# Mutating a minibinder against a BlaI/MecI/CopY family regulator

The target is a BlaI/MecI/CopY family transcriptional regulator from Blautia, or possibly one domain of it: MVRNAMSATEYYILNYLWSRETPGTFSEIMNYFNNEANKEWKKQTVNTFLTRLAQKGFLNIDKSGKRAIYIPAVTKQKYFENYAQQIVDDSYEGSLKNFVSAFTNVRKLTESEKEDLINYIKGLN

The starting design is a 70-residue minibinder: MSNKEIVDSLSKEEKKELYEIFVEYQEDDDEELKEAFEKGEVTEDLFLEFGEAEYEAALNYFLKKKKEKQ

Modelled complex:
């Protein structure tokens, strides 16, 4: 099981915040989900998930001004890099070989993909 | 004194002032919270449930304003 995993609802909210050019306020988040995403969520629901995201380290909340500002604490790319590592650790005993083996049992790698991987791995420190 | 003790002991007039700041900070009014306020049932726990960060900002402003009046 992936540690510090987001629930589906938490992911929905964080993914919206990742899509924005600027951090959002509570009101902006509520308006998006109720008026554009048609979720019809109560304030208590949104507040609960924002609080959980902050507790899990996915959001920073800037309370210095009149309105709280909700800021993603990790990029979407960094989140998914950590997620991939945790899958290998938790489901494949930390063995990248076991993960690759499982993947190749489902889909064969092309010769180009193999060569690209070998060259990439050989270039790591 | 804890924030819970402070908020829960506020007069109705003081709770109204805090509520109005909270509504301004969230830029929205909520019928459930408004109804609880009108019944005199507003506590810190209720504010925390509806908007923890906005409540903390509103409370800090309210307490600073209250000290300036003394």
């Amino acid at each position: 099981m992936v540690r510090n995993a987001m629930s589906a609802t938490e992911y929905y909210i964080l993914n919206y915040l990742w899509s924005r050019e600027t951090p959002g306020t509570f009101s902006e988040i509520m308006n998006y989900f109720n008026n554009e995403a048609n979720k019809e969520w109560k304030k208590q629901t949104v507040n609960t998930f924002l609080t959980r995201l902050a507790q899990k380290g996915f959001l920073n909340i800037d309370k210095s001004g009149k309105r709280a500002i909700y800021i993603p604490a990790v990029t979407k790319q960094k989140y998914f890099e950590n997620y991939a590592q945790q899958i290998v650790d938790d489901s494949y005993e930390g063995s990248l070989k076991n993960f690759v083996s499982a993947f190749t049992n489902v889909r064969k790698l092309t010769e180009s993909e193999k060569e690209d991987l070998i060259n990439y791995i050989k270039g790591l420190n | 004194m804890s924030n819970k003790e402070i908020v829960d002991s506020l007069s109705k007039e003081e709770k109204k002032e805090l509520y109005e700041i909270f509504v301004e900070y969230q830029e929205d009014d909520d019928e459930e919270l408004k109804e609880a306020f009108e019944k005199g049932e507003v506590t810190e726990d209720l504010f925390l449930e509806f908007g923890e960060a906005e409540y903390e900002a509103a409370l800090n402003y309210f307490l600073k304003k209250k000290k300036e009046k003394q």

The site on the target has a helical part, which includes Phe26, Lys43, Gln44, Asn47 and Thr51, and a stretch of strand and loop, which includes Lys63, Lys66, Arg67, Ala68 and Tyr70. The binder meets this positively charged surface with many acidic side chains. All structures and outcomes described here come from computation, and none has been measured in the laboratory.

Each trial mutates the binder and is compared with the working design, meaning the best design found so far.

Trial 1. Ala57Ser, in the binder's fifth helix, gives a poorer predicted binder. Alanine only grazes target Lys63 and Gly65, whereas serine hydrogen-bonds to the backbone of target Lys63 and rests against Ala68. Elsewhere, binder Asp28 loses a backbone hydrogen bond with target Lys43, so the local gain may be offset across the interface.

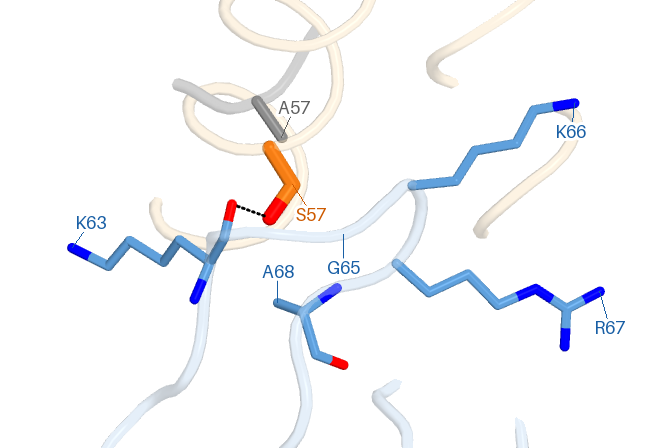
Ala57Ser, with the old side chain in gray, the new one in orange, and target residues including Lys63, Gly65 and Ala68 in blue. These views use one predicted model apiece and draw its polar contacts as dashes; the text follows the consensus of the predictions, so the two can differ.

Trial 2. Glu54His, in the same helix, ranks far worse. The glutamate lies against target Phe26 and Ala68 and hydrogen-bonds to Tyr70. The variant cannot be placed reliably on the target, so its contacts are unknown. Histidine may lack the reach or charge that suits this position.

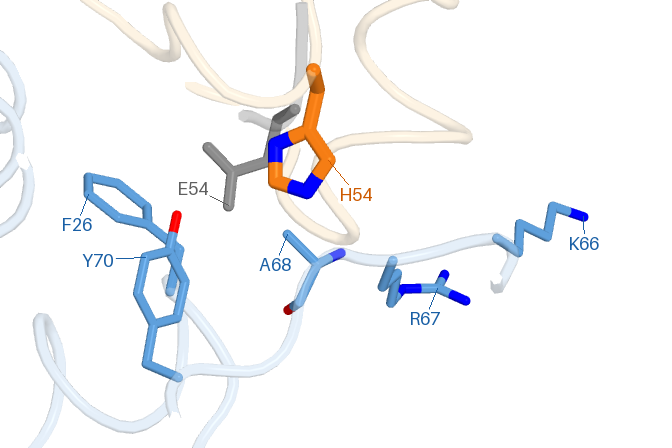
Glu54His beside target Phe26, Ala68 and Tyr70.

Trial 3. Tyr25Ala, in the second helix, scores above the starting design and becomes the working design. Tyrosine leans on target Lys66, while alanine meets Arg67 instead. Binder Ala53, Glu54 and Ala57 gain packing against target Ile61, Tyr70 and Lys63 respectively, which suggests that removing the bulky ring lets the fifth helix settle closer.

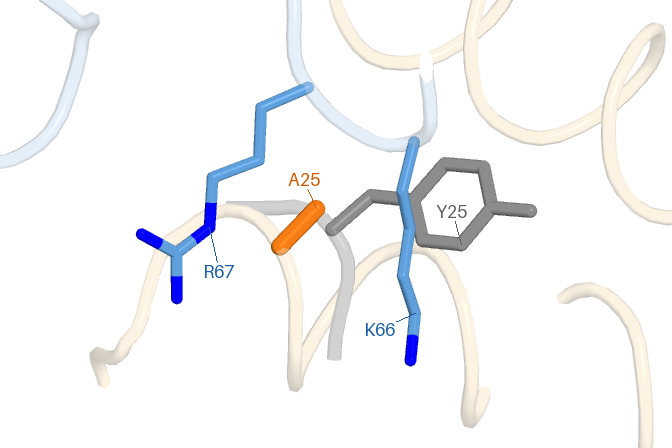
Tyr25Ala beside target Lys66 and Arg67.

Trial 4. Ala57Ser, now in the presence of Ala25, scores far below the working design. Serine keeps alanine's contacts with target Lys63 and Arg67 and adds a hydrogen bond to the Ala68 backbone. Although other contacts also form, binder Gln26 loses its hold on target Phe26 and Lys43, which may outweigh the gains.

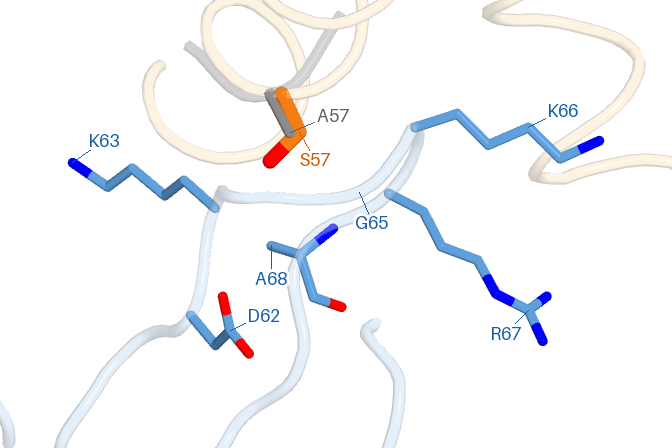
Ala57Ser among target Lys63, Arg67 and Ala68.

Trial 5. Ala25Asp, Ala53Asp and Glu54Val together make the design far less likely to bind, by the model. No dependable binding mode emerges. In the working design, Ala25 contacts target Arg67, Ala53 fits against target Ile61 and Tyr70, and Glu54 hydrogen-bonds to that tyrosine. Burying a charge at position 53 or losing the bond at 54 could each be costly, but the effects cannot be separated.

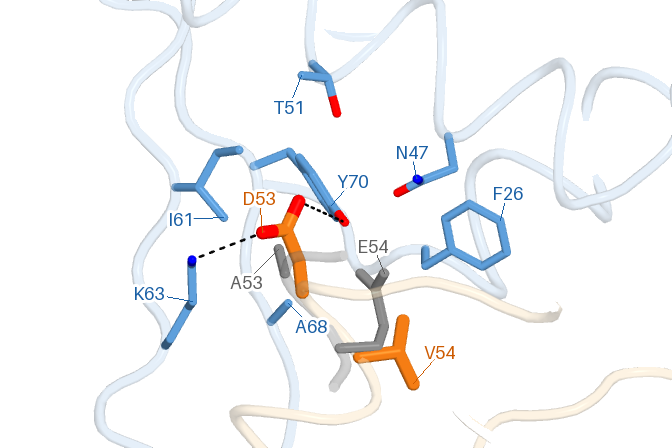
Ala53Asp and Glu54Val near target Phe26, Ile61 and Tyr70.

Trial 6. Glu24His, Glu49Ser and Ala57Leu yield a better predicted binder, and all three are carried forward. Position 24 gives up its salt bridge to target Lys66. Position 49, in the fourth helix, loses contact with target Gln44 but keeps its backbone hydrogen bond with Asn47. Leucine retains alanine's contacts with target Lys63 and Arg67 and also reaches Ala68. This broader packing is a plausible benefit, though the trial does not isolate it.

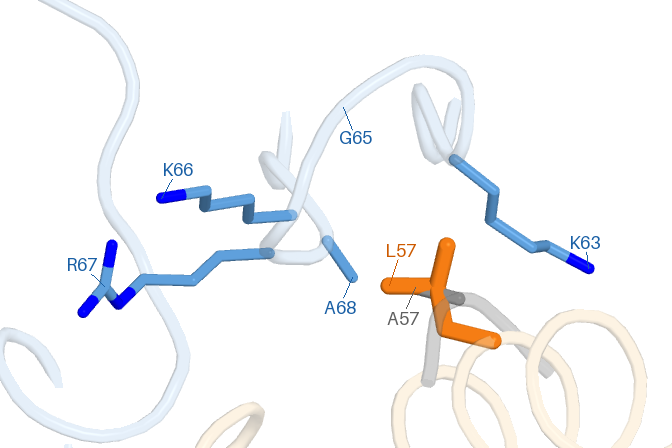
Ala57Leu among target Lys63, Arg67 and Ala68.

Trial 7. With Leu46Ile, Leu48Lys and Leu57Ser, the design ranks far worse. Neither residue at position 46 makes lasting contact with the target, and position 48 keeps its backbone hydrogen bond with target Asn47. Ser57 trades leucine's packing for a hydrogen bond to the backbone of target Lys63, and binder Glu52 loses its bond to target Thr51. The cause may lie in the fourth-helix mutations, in the serine, or in their combination.

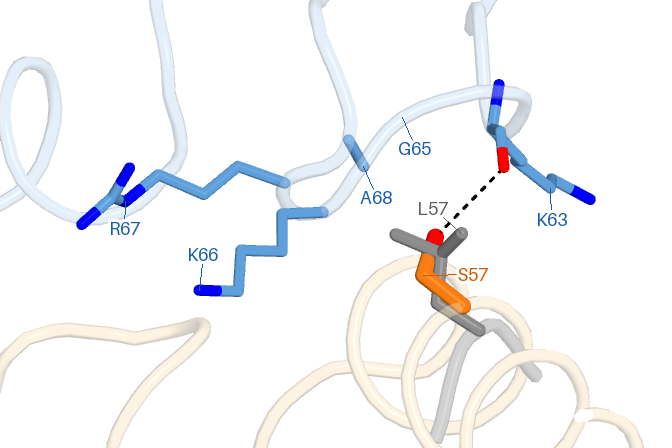
Leu57Ser beside target Lys63, Arg67 and Ala68.

Trial 8. His24Glu scores about level with the working design and is not kept. Both side chains only brush target Arg67. Restoring the negative charge brings no salt bridge here, which may be why it matters so little.

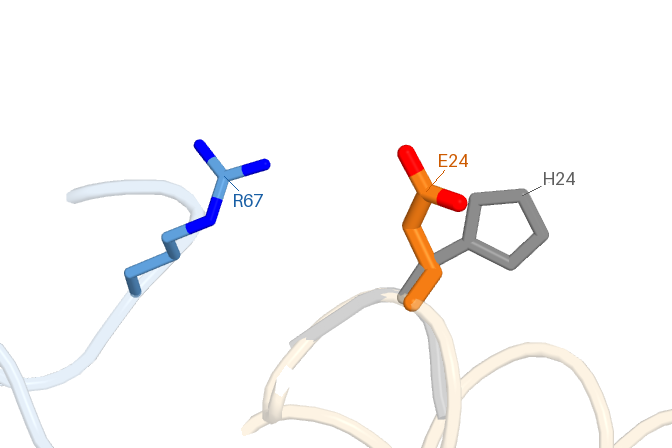
His24Glu near target Arg67.

Trial 9. His24Glu, Gln26Leu and Glu27Gly, where the second helix runs into a loop, rank better and together enter the working design. Glu24 now forms a salt bridge and a backbone hydrogen bond with target Arg67, while Gly27 gives up glutamate's bonds to target Arg67 and Ser27. Leu26 loses glutamine's hydrogen bond to target Lys43 but offers a nonpolar partner to target Phe26. Binder Asp30 also gains a salt bridge to target Lys43. Since His24Glu alone changes little, the gain appears to need at least one of the other mutations, with glycine perhaps freeing the arginine to pair with Glu24.

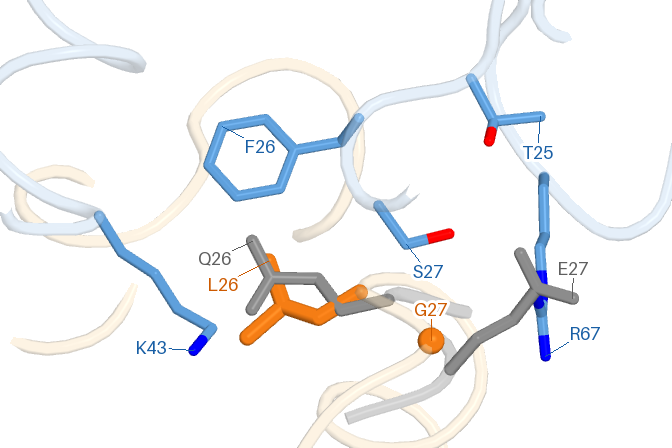
Gln26Leu and Glu27Gly near target Phe26, Ser27, Lys43 and Arg67.

Trial 10. Leu26Thr, Asp30Gln and Glu56Gln make binding less likely, by the model. The shorter threonine scarcely reaches target Phe26. The neutral glutamines lose the salt bridges to target Lys43 and Lys63, although Gln56 hydrogen-bonds to the latter. Binder Asp29 and Glu32 pair with target Lys43 instead while shedding other bonds, and this apparently fails to make up for the lost charge and packing.

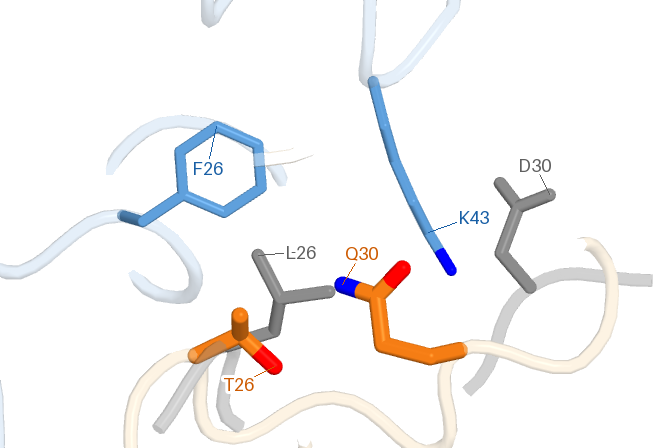
Leu26Thr and Asp30Gln beside target Phe26 and Lys43.

Trial 11. Glu24Gly, Asp30Phe and Ser49Ile produce a far poorer predicted binder. Its placement on the target is uncertain. The mutations remove the acids that pair with target Arg67 and Lys43 and put a branched side chain beside a backbone hydrogen bond with target Asn47. Any of these could contribute.

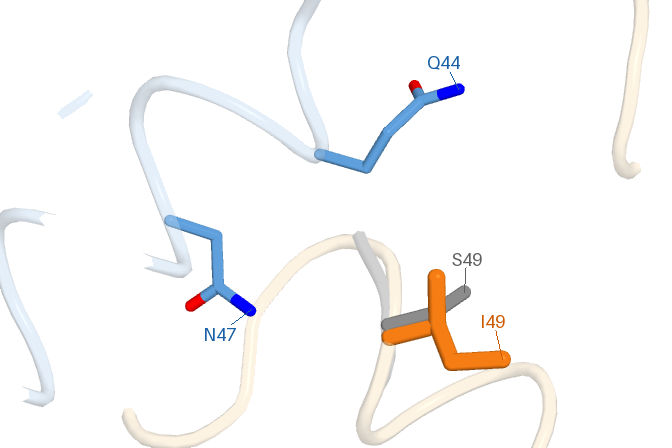
Ser49Ile beside target Gln44 and Asn47.

Trial 12. Phe50Tyr, in the fourth helix, leaves the ranking about the same, and phenylalanine stays. Either ring lies against target Lys43 and Gln44. Some contacts made by binder Asp29, Asp30 and Glu32 lapse, but the shared aromatic packing seems to make the added hydroxyl tolerable.

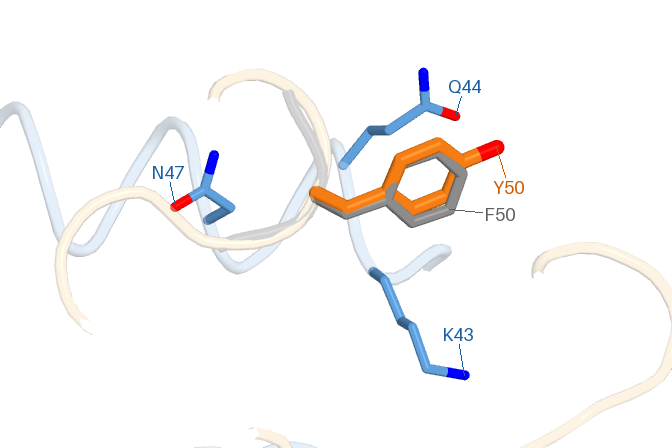
Phe50Tyr beside target Lys43, Gln44 and Asn47.

Trial 13. Asp29Glu, Phe50Glu and Glu54Met score far below the working design. The model finds no trustworthy arrangement for the complex. Before mutation, Asp29 shares a backbone hydrogen bond with target Lys43, Phe50 covers target Lys43 and Gln44, and Glu54 bonds to target Tyr70. Losing the ring at 50 or the carboxylate at 54 is a plausible cause, but neither is tested alone here.

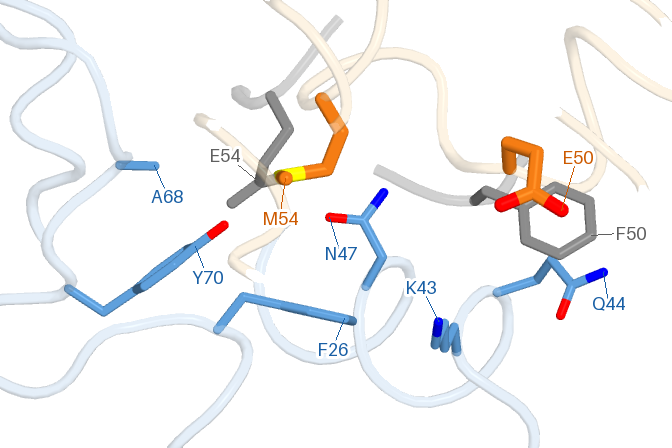
Glu54Met and Phe50Glu near target Phe26, Lys43, Gln44 and Tyr70.

Trial 14. Asp28Tyr, in the loop after the second helix, is far less likely to bind, by the model. Aspartate forms a salt bridge with target Lys43. Tyrosine spreads over target Phe26, Ser27, Met30 and Lys43 but cannot form that bridge, and binder Asp29 and Phe50 also lose contacts with the lysine. The network around this charge appears to be worth more than extra packing.

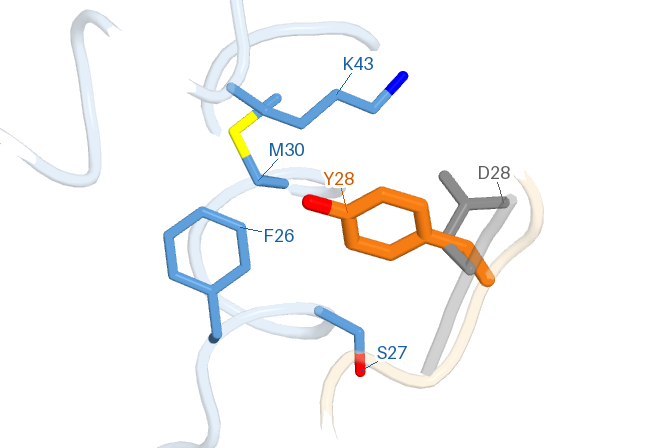
Asp28Tyr among target Phe26, Ser27, Met30 and Lys43.

Trial 15. Gly27His, Phe50Leu and Leu57Glu rank far worse. With no reliable model of the complex, only the old contacts offer clues. Histidine adds bulk near target Ser27 and Arg67, leucine replaces the ring against target Lys43 and Gln44, and glutamate puts a charge where Leu57 nestles into the target loop. The share due to each is unknown.

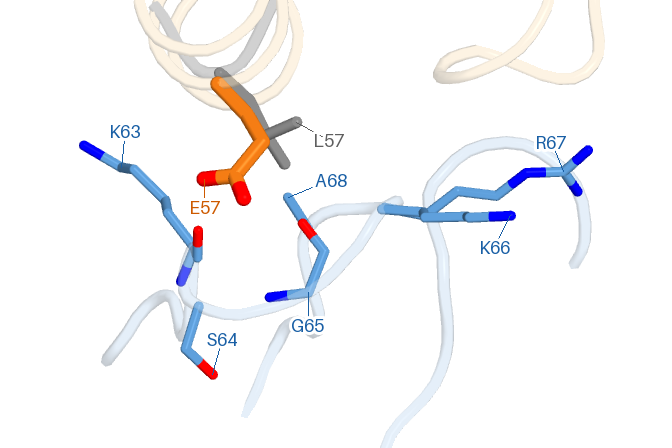
Leu57Glu, with the variant laid onto the earlier design's pose, near target Lys63, Lys66, Arg67 and Ala68.

Trial 16. Leu57Ser alone is about as good a predicted binder as the working design, which keeps leucine. Packing against target Lys63, Lys66, Arg67 and Ala68 gives way to a hydrogen bond to the Lys63 backbone. Binder Leu26, Ala53 and Tyr61 gain contacts with target Lys43, Lys63 and Lys66 respectively, and these may compensate. Read with trials 1, 4 and 7, this suggests that the effect of serine depends on the surrounding sequence.

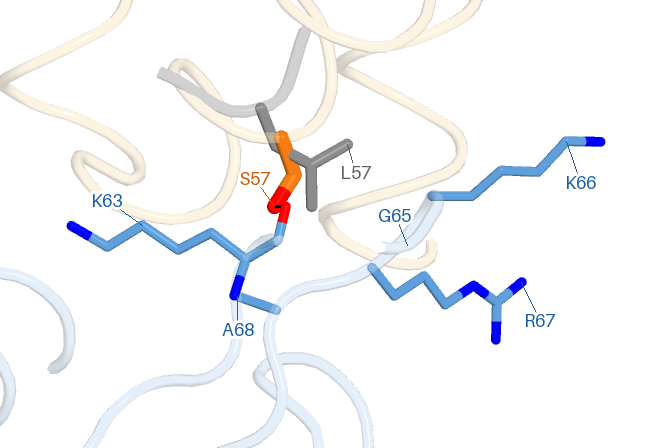
Leu57Ser among target Lys63, Lys66, Arg67 and Ala68.

The best design overall is that of trial 9, which ranks far better than the start and has a confidently predicted interface. It carries Tyr25Ala, Gln26Leu, Glu27Gly, Glu49Ser and Ala57Leu, with position 24 back at glutamate: MSNKEIVDSLSKEEKKELYEIFVEALGDDDEELKEAFEKGEVTEDLFLSFGEAEYELALNYFLKKKKEKQ

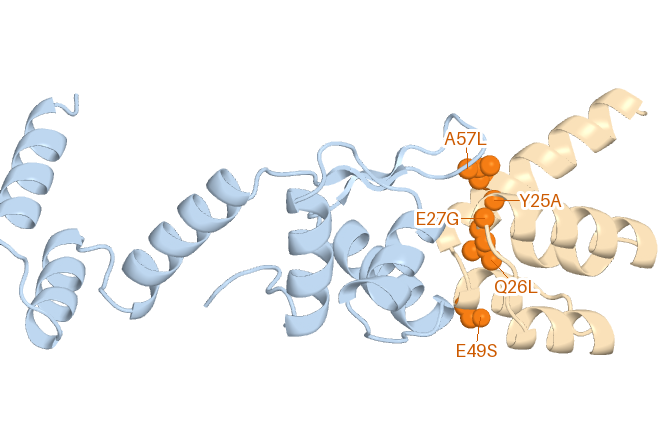
The final complex, with the target in pale blue, the binder in pale orange and the side chains that differ from the start as orange spheres.

The predictions favor a binder whose acids are placed to meet the target's basic residues: Asp28 and Asp30 at target Lys43, Glu32 at target Lys42, Glu56 at target Lys63 and Glu24 at target Arg67. Single mutations argue most clearly for keeping Asp28 and also Glu54, which hydrogen-bonds to target Tyr70. Binder positions 48, 49 and 52 hold target Asn47 through backbone hydrogen bonds, and Glu52 also bonds to target Thr51.

For packing, the favored design sets Leu26 against target Phe26, a small Ala53 against target Ile61, and an aromatic ring at 50 against target Lys43 and Gln44. Alanine is preferred to tyrosine at 25, while support for Leu26, Gly27 and Leu57 comes only from combined mutations. The predictions discourage trading Asp28 for aromatic bulk, replacing Glu54, or removing several salt bridges at once. Serine at 57 is tolerated only in the final sequence among those tried, so a new hydrogen bond should be judged together with what changes across the rest of the interface.